Fitting a Nanobody to a DUF1508 Domain

A surface that mixes hydrocarbon with charge poses two problems for a binder: nonpolar side chains must be covered closely, while polar groups must either find partners or stay in water. The site considered here, on a DUF1508 domain-containing protein from Flavobacteriaceae, was of this kind. It comprised helical surfaces, a strand, a loop and both ends of the chain.

Target sequence: MIEVKKDNKNYYSFIVTAKGGNSILQSVSFPSKKELDATLEKLPPLVSKPSVFERKTGHNGKFHFTLKDQNGKTIGTSKEYTSEAGMENGIVNFRNRIAAIDQS

Starting nanobody sequence: QLQLVESGGGLVQAGGSMRLSCAASGTLGNGPVGWHRQAPGKQRELVAKILATVIKYDDSVKGRFTISRDNTKNTVYLQMNSLKVEDTAVYYCAAVSDDDVPRLYWGQGTQVTVSS

Here is the predicted structure of the unmutated complex.
């Protein structure tokens, strides 16, 4: 699901989780609830576009993806995967979860 | 499997108030929830929904309807004030399960009839 957190400096972030609470994607920090909420509202149409997922290989040889907005600004970063196939499956799972959430 | 049961519908005079409840058979958590309605001869339309901290309302109900949730009771509410005849519809609760593959579930619906 989606969990929203507010820190003691009034910065907001969200995390998209799988069942059991395991992270799929952690957002950047937002300086206001308004900006976080606006980003959440844009997720469903945004994630339908393949270009918003940037695939990366870290210095440690592990894989992750970042989610970009339409202007190329980073919205969030995935957990690390031990394989490229695992990362690709993570992207599919993320898109499917956002699509299900939008249909409510 | 998640089951949703709406209650609280019925007949009400225009200008009146009514509260709908949607009880879930399982934990809703922070999963998205919403209320939809279908008037006679019309397509089902979104009334209100909660997505994390975002609450959305259809323009026709803004300021009159309030969606809320009580996670301790696994229940979603729709408080409807200043009811109009055009609010007459079957009201459906919708929720997304917290499963490995999340699924959308619907209740059976509750009739709301607003008389002039």
């Amino acid at each position: 699901m989606i969990e929203v957190k507010k820190d003691n400096k009034n910065y907001y972030s969200f995390i998209v989780t799988a069942k059991g609470g395991n992270s799929i994607l952690q957002s950047v920090s937002f300086p206001s609830k308004k900006e976080l909420d606006a980003t959440l509202e844009k997720l469903p149409p945004l994630v339908s576009k393949p270009s918003v997922f940037e695939r990366k290989t870290g210095h440690n040889g592990k894989f992750h993806f970042t989610l970009k907005d339409q202007n190329g600004k980073t919205i969030g970063t995935s957990k690390e995967y031990t394989s490229e196939a695992g990362m690709e499956n993570g992207i599919v799972n993320f898109r499917n979860r956002i699509a299900a959430i939008d249909q409510s | 499997q998640l089951q949703l049961v709406e209650s609280g519908g019925g007949l009400v005079q225009a200008g009146g108030s009514m509260r709908l409840s949607c009880a879930a058979s399982g934990t809703l958590g922070n999963g998205p929830v919403g209320w939809h309605r279908q008037a006679p001869g019309k397509q089902r339309e979104l009334v209100a929904k909660i997505l994390a901290t975002v609450i959305k309302y259809d323009d026709s109900v803004k300021g009159r309807f309030t969606i809320s949730r009580d996670n301790t009771k696994n229940t979603v509410y729709l408080q409807m004030n200043s009811l109009k005849v055009e609010d007459t519809a079957v009201y459906y609760c919708a929720a997304v399960s917290d499963d490995d593959v999340p699924r959308l579930y619907w209740g059976q619906g509750t009739q709301v009839t607003v008389s002039s």

Residues were numbered sequentially along each chain, not by an antibody scheme. All structures and binding effects came from computation rather than experiment.

At the start, the binder's CDR2 loop lay against the target's first strand and the helix spanning Lys33 to Glu41, while CDR3 followed the target from Arg97 to Ser104. This design was the first reference, and each round was built from and compared with the reference then current.

Round 1 combined Pro32Glu/Asp98Glu, in CDR1 and CDR3, and ranked far worse. Pro32 had rested against target Met1 and Ile101, and Asp98 against Met1, but the variant could not be placed reliably on the target. A new charge beside nonpolar side chains was a plausible cause, although the two changes were not separated.

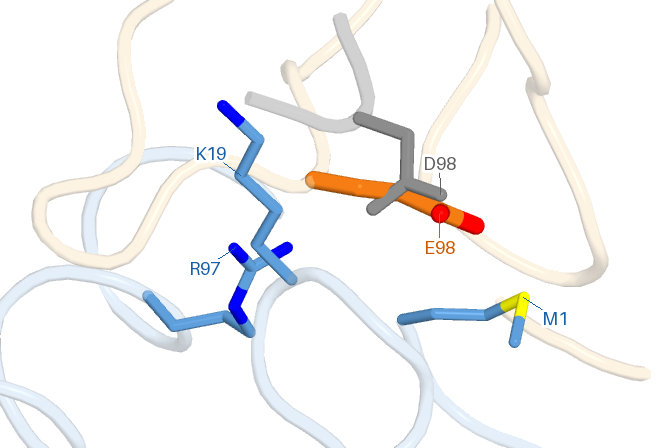
Asp98Glu near target Met1, Lys19 and Arg97, with the old side chain gray, the new one orange and target residues blue. Only one of the repeated predictions is pictured each time, with dashes for its possible hydrogen bonds; some don't hold up in repeat predictions, and the text doesn't count them.

In round 2, Val101Ile in CDR3 was predicted to strengthen binding and was carried forward. Neither side chain touched the target consistently. Elsewhere, binder Asp99 gained a salt bridge to target Lys19, and binder Lys49 lost its hydrogen bond to the backbone of target Asp102. The benefit may have been indirect, through the shape of the loop.

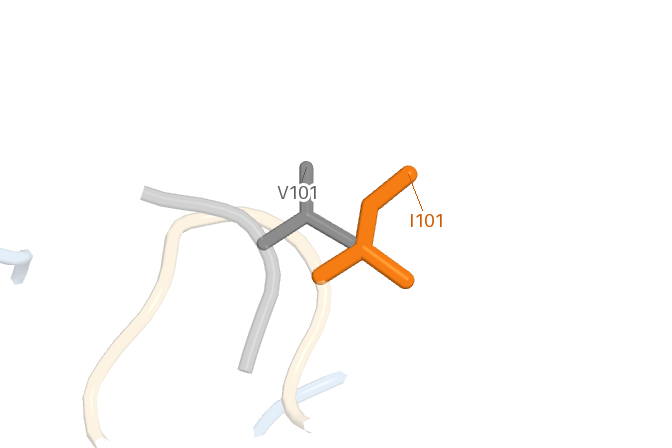
Val101Ile, with no target residue near enough to be drawn.

Asp100Glu, the neighboring change in round 3, gave a poorer predicted binder. The aspartate had only grazed target Lys19, Asn93 and Arg97, whereas the glutamate made a backbone hydrogen bond with Arg97, and binder Lys49 recovered its lost bond. In CDR2, however, Thr53 lost its backbone hydrogen bond to target Lys33, and Val54 withdrew from target Leu40 and Glu41. These losses apparently outweighed the gains.

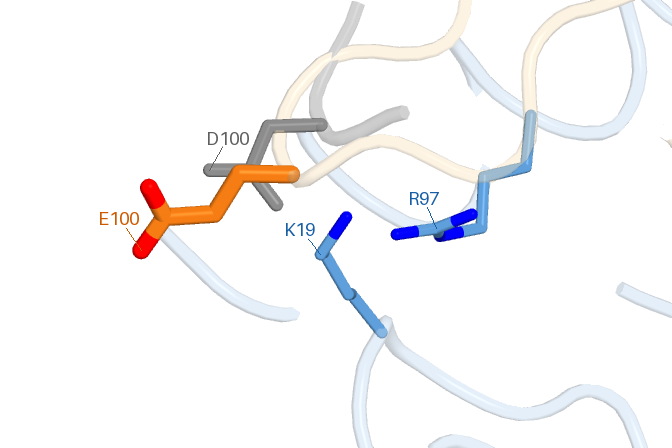
Asp100Glu beside target Lys19 and Arg97.

Round 4 introduced Leu51Ile in CDR2, which left predicted binding essentially unchanged. Leucine had touched target Ile2 and Ile101, and its isomer reached only Ile101. The two seemed to cover this nonpolar patch about equally well, and the reference kept leucine.

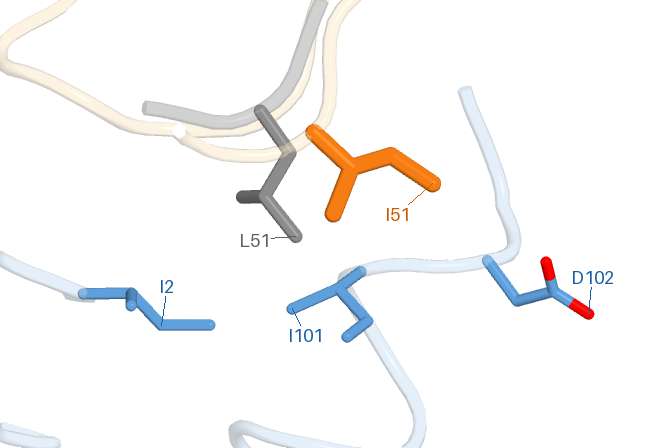
Leu51Ile with target Ile2, Ile101 and Asp102.

Leu104His, in round 5, was predicted to impair binding severely. This CDR3 leucine had lain against target Ser104, and with histidine the model settled on no dependable arrangement. The position may have been unsuited to a polar ring.

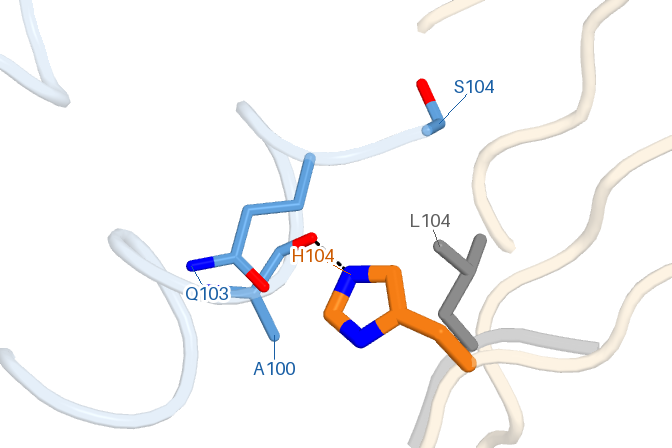
Leu104His near target Ala100, Gln103 and Ser104.

In round 6, Val96Met in CDR3 ranked far worse. Valine had met the small side chain of target Ala100, while the methionine variant had no trustworthy placement. A long, flexible chain perhaps fitted poorly where a compact, branched one had sat.

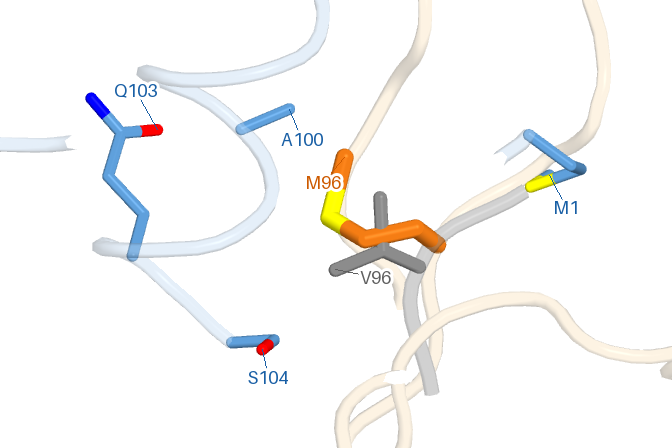
Val96Met among target Met1, Ala100, Gln103 and Ser104.

Round 7 paired Pro32Gln/Thr53Arg and produced a much poorer predicted binder. Pro32 had contacted target Ile101, and Thr53 had fitted against target Val4 and Lys33, with a backbone hydrogen bond to the latter. The new complex was too uncertain to interpret. Either long polar replacement could have disrupted a close fit.

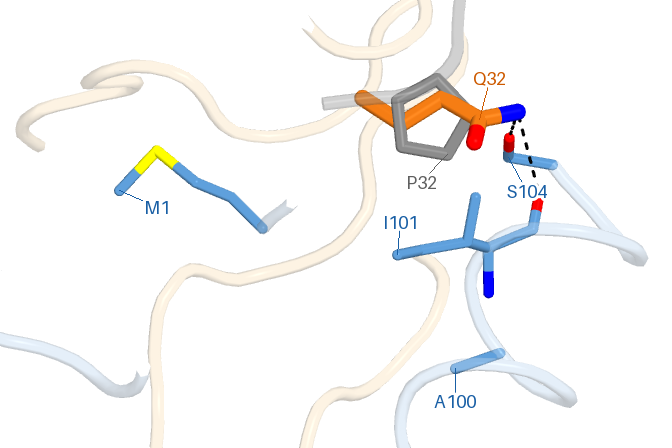
Pro32Gln with target Met1, Ala100, Ile101 and Ser104.

Round 8 paired Leu51Tyr/Leu104Pro and produced a much better predicted binder, which became the reference. Tyr51 kept the contact with target Ile101 and exchanged Ile2 for Leu40, so that it spanned two helices. Pro104 touched target Gln103 where leucine had touched Ser104. That serine now nestled against binder His36, in the framework, and Ala94, while binder Lys49 gained a hydrogen bond to the backbone of target Ile101. The aromatic ring may have covered more hydrocarbon, and proline may have stiffened CDR3, but neither could be credited alone.

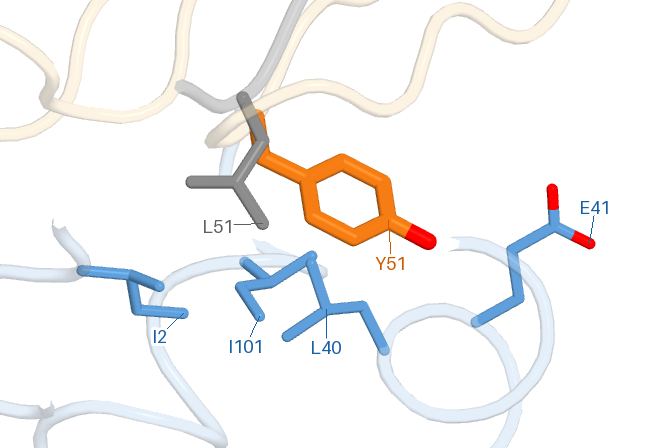
Leu51Tyr among target Ile2, Leu40, Glu41 and Ile101.

Val96Ile, in round 9, was predicted to improve binding and joined the reference. Both side chains contacted target Ala100, Gln103 and Ser104, but binder Lys49 now added a hydrogen bond to the backbone of Ser104. Unlike methionine, isoleucine retained valine's branch next to the backbone, and its extra carbon probably filled the same space more snugly.

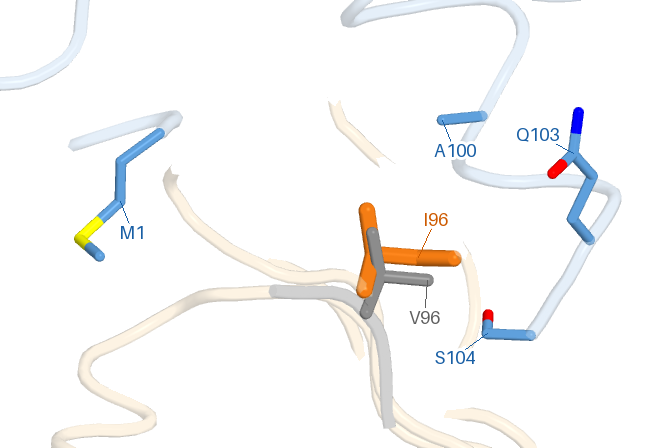
Val96Ile beside target Met1, Ala100, Gln103 and Ser104.

With Val33Thr/Ile96Tyr, the design of round 10 ranked far worse. Position 33, in CDR1, only brushed target Ser104 before and after. Tyr96 kept isoleucine's partners and added a hydrogen bond to target Gln103. Yet target Ser104 lost its contacts with binder Lys49 and Ala94, and binder Pro104 left target Gln103. The large ring may have displaced the target's tail, although a contribution from Thr33 could not be excluded.

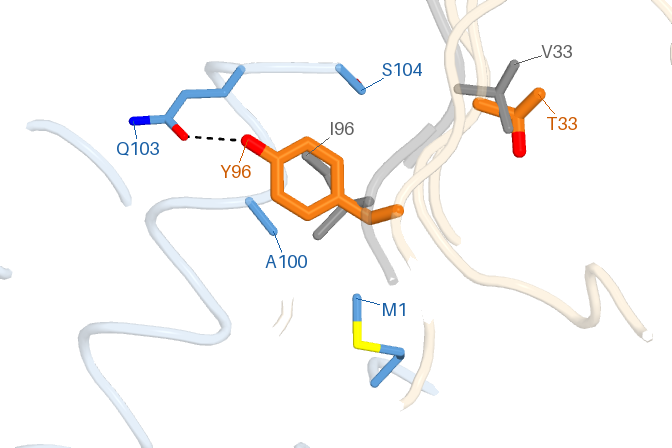
Val33Thr/Ile96Tyr with target Met1, Ala100, Gln103 and Ser104.

In round 11, Pro32Thr was predicted to weaken binding greatly. Proline had pressed against target Ile101, whereas threonine merely skimmed Ile101 and Ser104. A new contact between binder Tyr51 and target Glu41 did not compensate. This single change suggested that proline's nonpolar ring, its restraint of the backbone, or both were important, consistent with rounds 1 and 7.

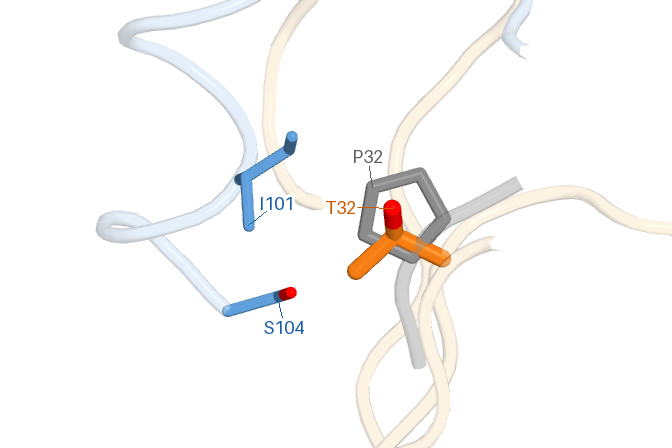
Pro32Thr near target Ile101 and Ser104.

Thr53Asn followed in round 12 and ranked worse. Threonine had touched target Val4 and Lys33, with a backbone hydrogen bond to Lys33 and a hydrogen bond to Asp37. Asparagine retained only the Val4 contact, and binder Tyr51 lost target Leu40. An amide apparently could not replace a hydroxyl and a methyl group held close to the backbone.

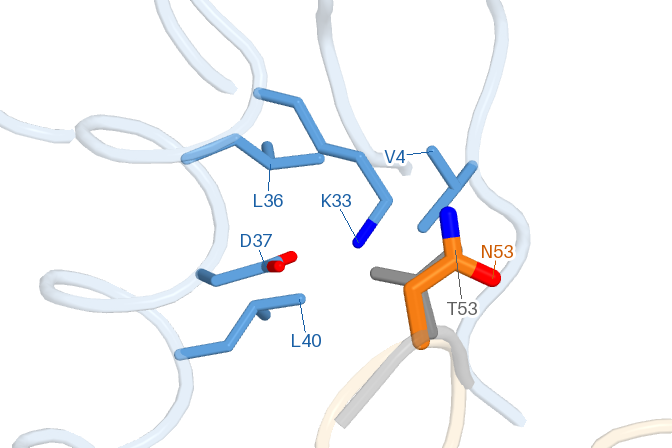
Thr53Asn among target Val4, Lys33, Leu36, Asp37 and Leu40.

Round 13 tested Ile96Trp, a far poorer predicted binder. Tryptophan still met target Ala100, Gln103 and Ser104, and binder Pro32 and Pro102 gained contacts with target Met1 and Ala100, respectively. However, target Ser104 lost its hydrogen bonds to binder His36 and Lys49, along with its contact with Ala94. This supported the inference that bulk at position 96 pushed the target's tail away.

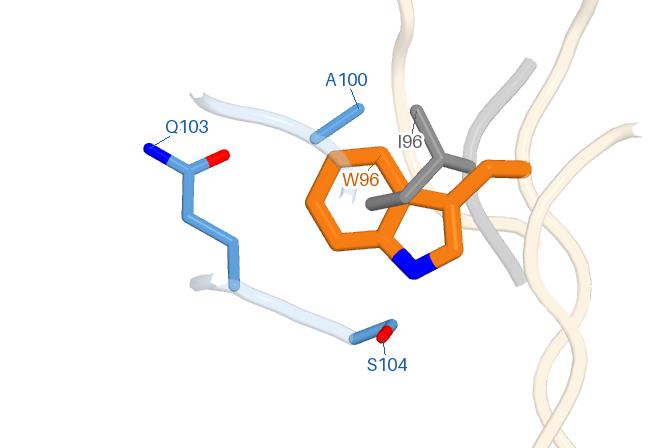
Ile96Trp beside target Ala100, Gln103 and Ser104.

The change in round 14, Val33Leu, was predicted to impair binding. Both side chains lay at the margin of target Ser104. Binder Pro32 gained target Met1, but the bond from binder Lys49 to Ser104 disappeared. Position 33 may therefore have mattered by positioning its neighbors.

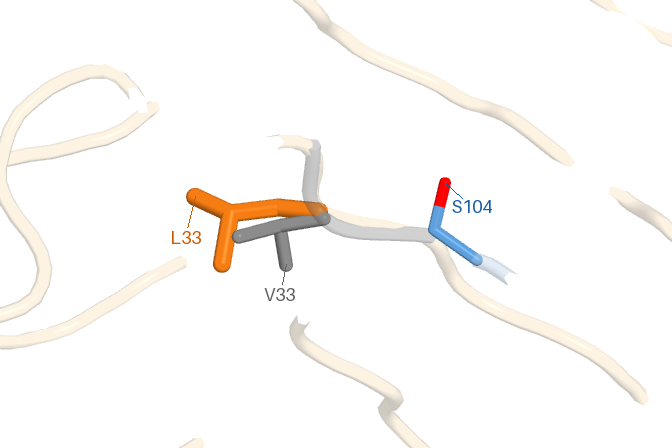
Val33Leu near target Ser104.

Round 15 brought together Asp98Glu/Pro104Phe and ranked far worse. Glu98 stayed against target Met1 but lacked the salt bridge that Asp98 now made with target Arg97. Phe104 reached beyond target Gln103 to Ala100 and Ser104, and binder Lys56 met target Glu41. Meanwhile, Ser104 lost its packing with binder His36 and Ala94 and its bond to Lys49. A misplaced charge, an intruding ring, or both could have been responsible.

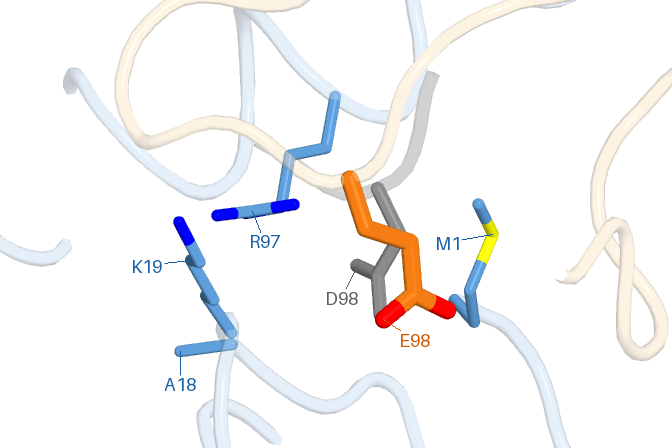
Asp98Glu with target Met1, Ala18, Lys19 and Arg97.

In round 16, Ala94Tyr at the base of CDR3 was predicted to weaken binding. Tyrosine touched target Ser104 as alanine had, and binder Pro102 gained target Asn96 and Ala100. But binder Ile96 parted from target Ala100 and Ser104, and Lys49 again lost its bond to that serine. Alanine's small size had probably left room for the end of the target chain.

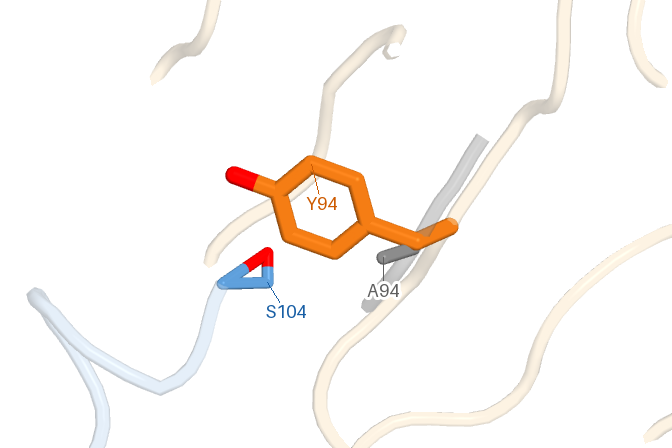
Ala94Tyr beside target Ser104.

Val33Leu/Tyr51Ala, in round 17, gave a much poorer predicted binder. Leu33 remained peripheral to target Ser104, while Ala51 kept target Ile101 but no longer reached Leu40. Binder Lys49 lost its bonds to target Ile101 and Ser104, and binder Ala94 lost Ser104. Because Val33Leu alone had cost less, the comparison suggested that the tyrosine side chain made a contribution of its own.

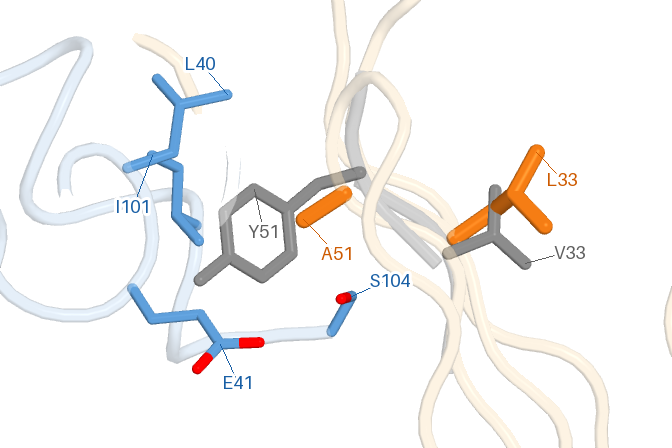
Val33Leu/Tyr51Ala with target Leu40, Glu41, Ile101 and Ser104.

Round 18 introduced Asp99Phe in CDR3, and the design ranked worse. Aspartate had made a backbone hydrogen bond with target Arg97, whereas phenylalanine made only glancing contact with target Lys19 and Arg97. An acidic residue plausibly suited these positive neighbors better than a hydrocarbon ring did.

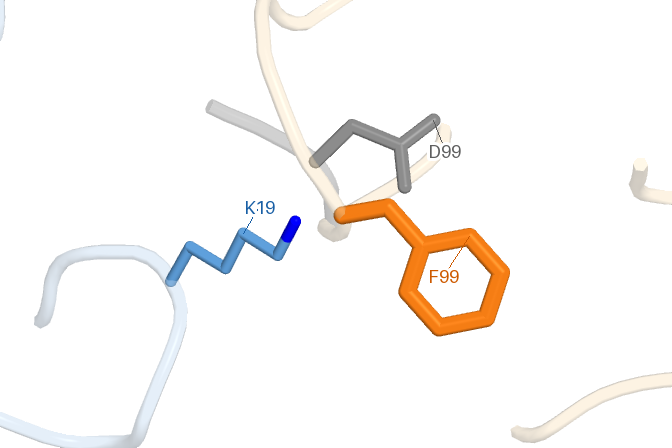
Asp99Phe near target Lys19.

The best design overall was that of round 9, carrying Leu51Tyr/Val96Ile/Val101Ile/Leu104Pro. It ranked far better than the start, and its interface was predicted with confidence.

Final sequence: QLQLVESGGGLVQAGGSMRLSCAASGTLGNGPVGWHRQAPGKQRELVAKIYATVIKYDDSVKGRFTISRDNTKNTVYLQMNSLKVEDTAVYYCAAISDDDIPRPYWGQGTQVTVSS

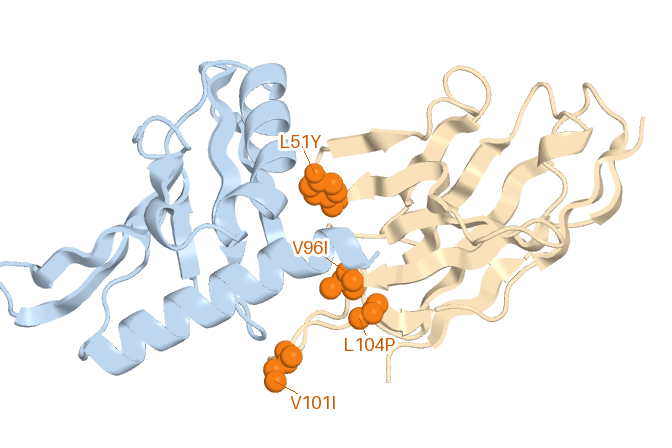
The final complex, with the target pale blue, the binder pale orange and side chains that differ from the start as orange spheres.

Taken together, the predictions favored a binder that covered the target's nonpolar helical surface while leaving room for its tail. The covering came from binder Pro32 on target Ile101, an aromatic Tyr51 across target Leu40 and Ile101, and a compact, branched Ile96 against target Ala100, Gln103 and Ser104. At the tail, they favored a small Ala94, with binder His36 and Lys49 hydrogen bonding to the target's backbone. Short polar side chains suited the charged margins: binder Thr53 by target Asp37, and Asp98 and Asp99 by target Arg97. Binder Ile101 seemed to help indirectly, and Pro104 was favored in combination with Tyr51.

The changes to avoid were polar replacements of binder Pro32, long or aromatic side chains at position 96, added bulk at 33 or 94, histidine at 104, and glutamate at 100. Even a change that added contacts tended to rank worse when it loosened the modelled hold on target Ser104.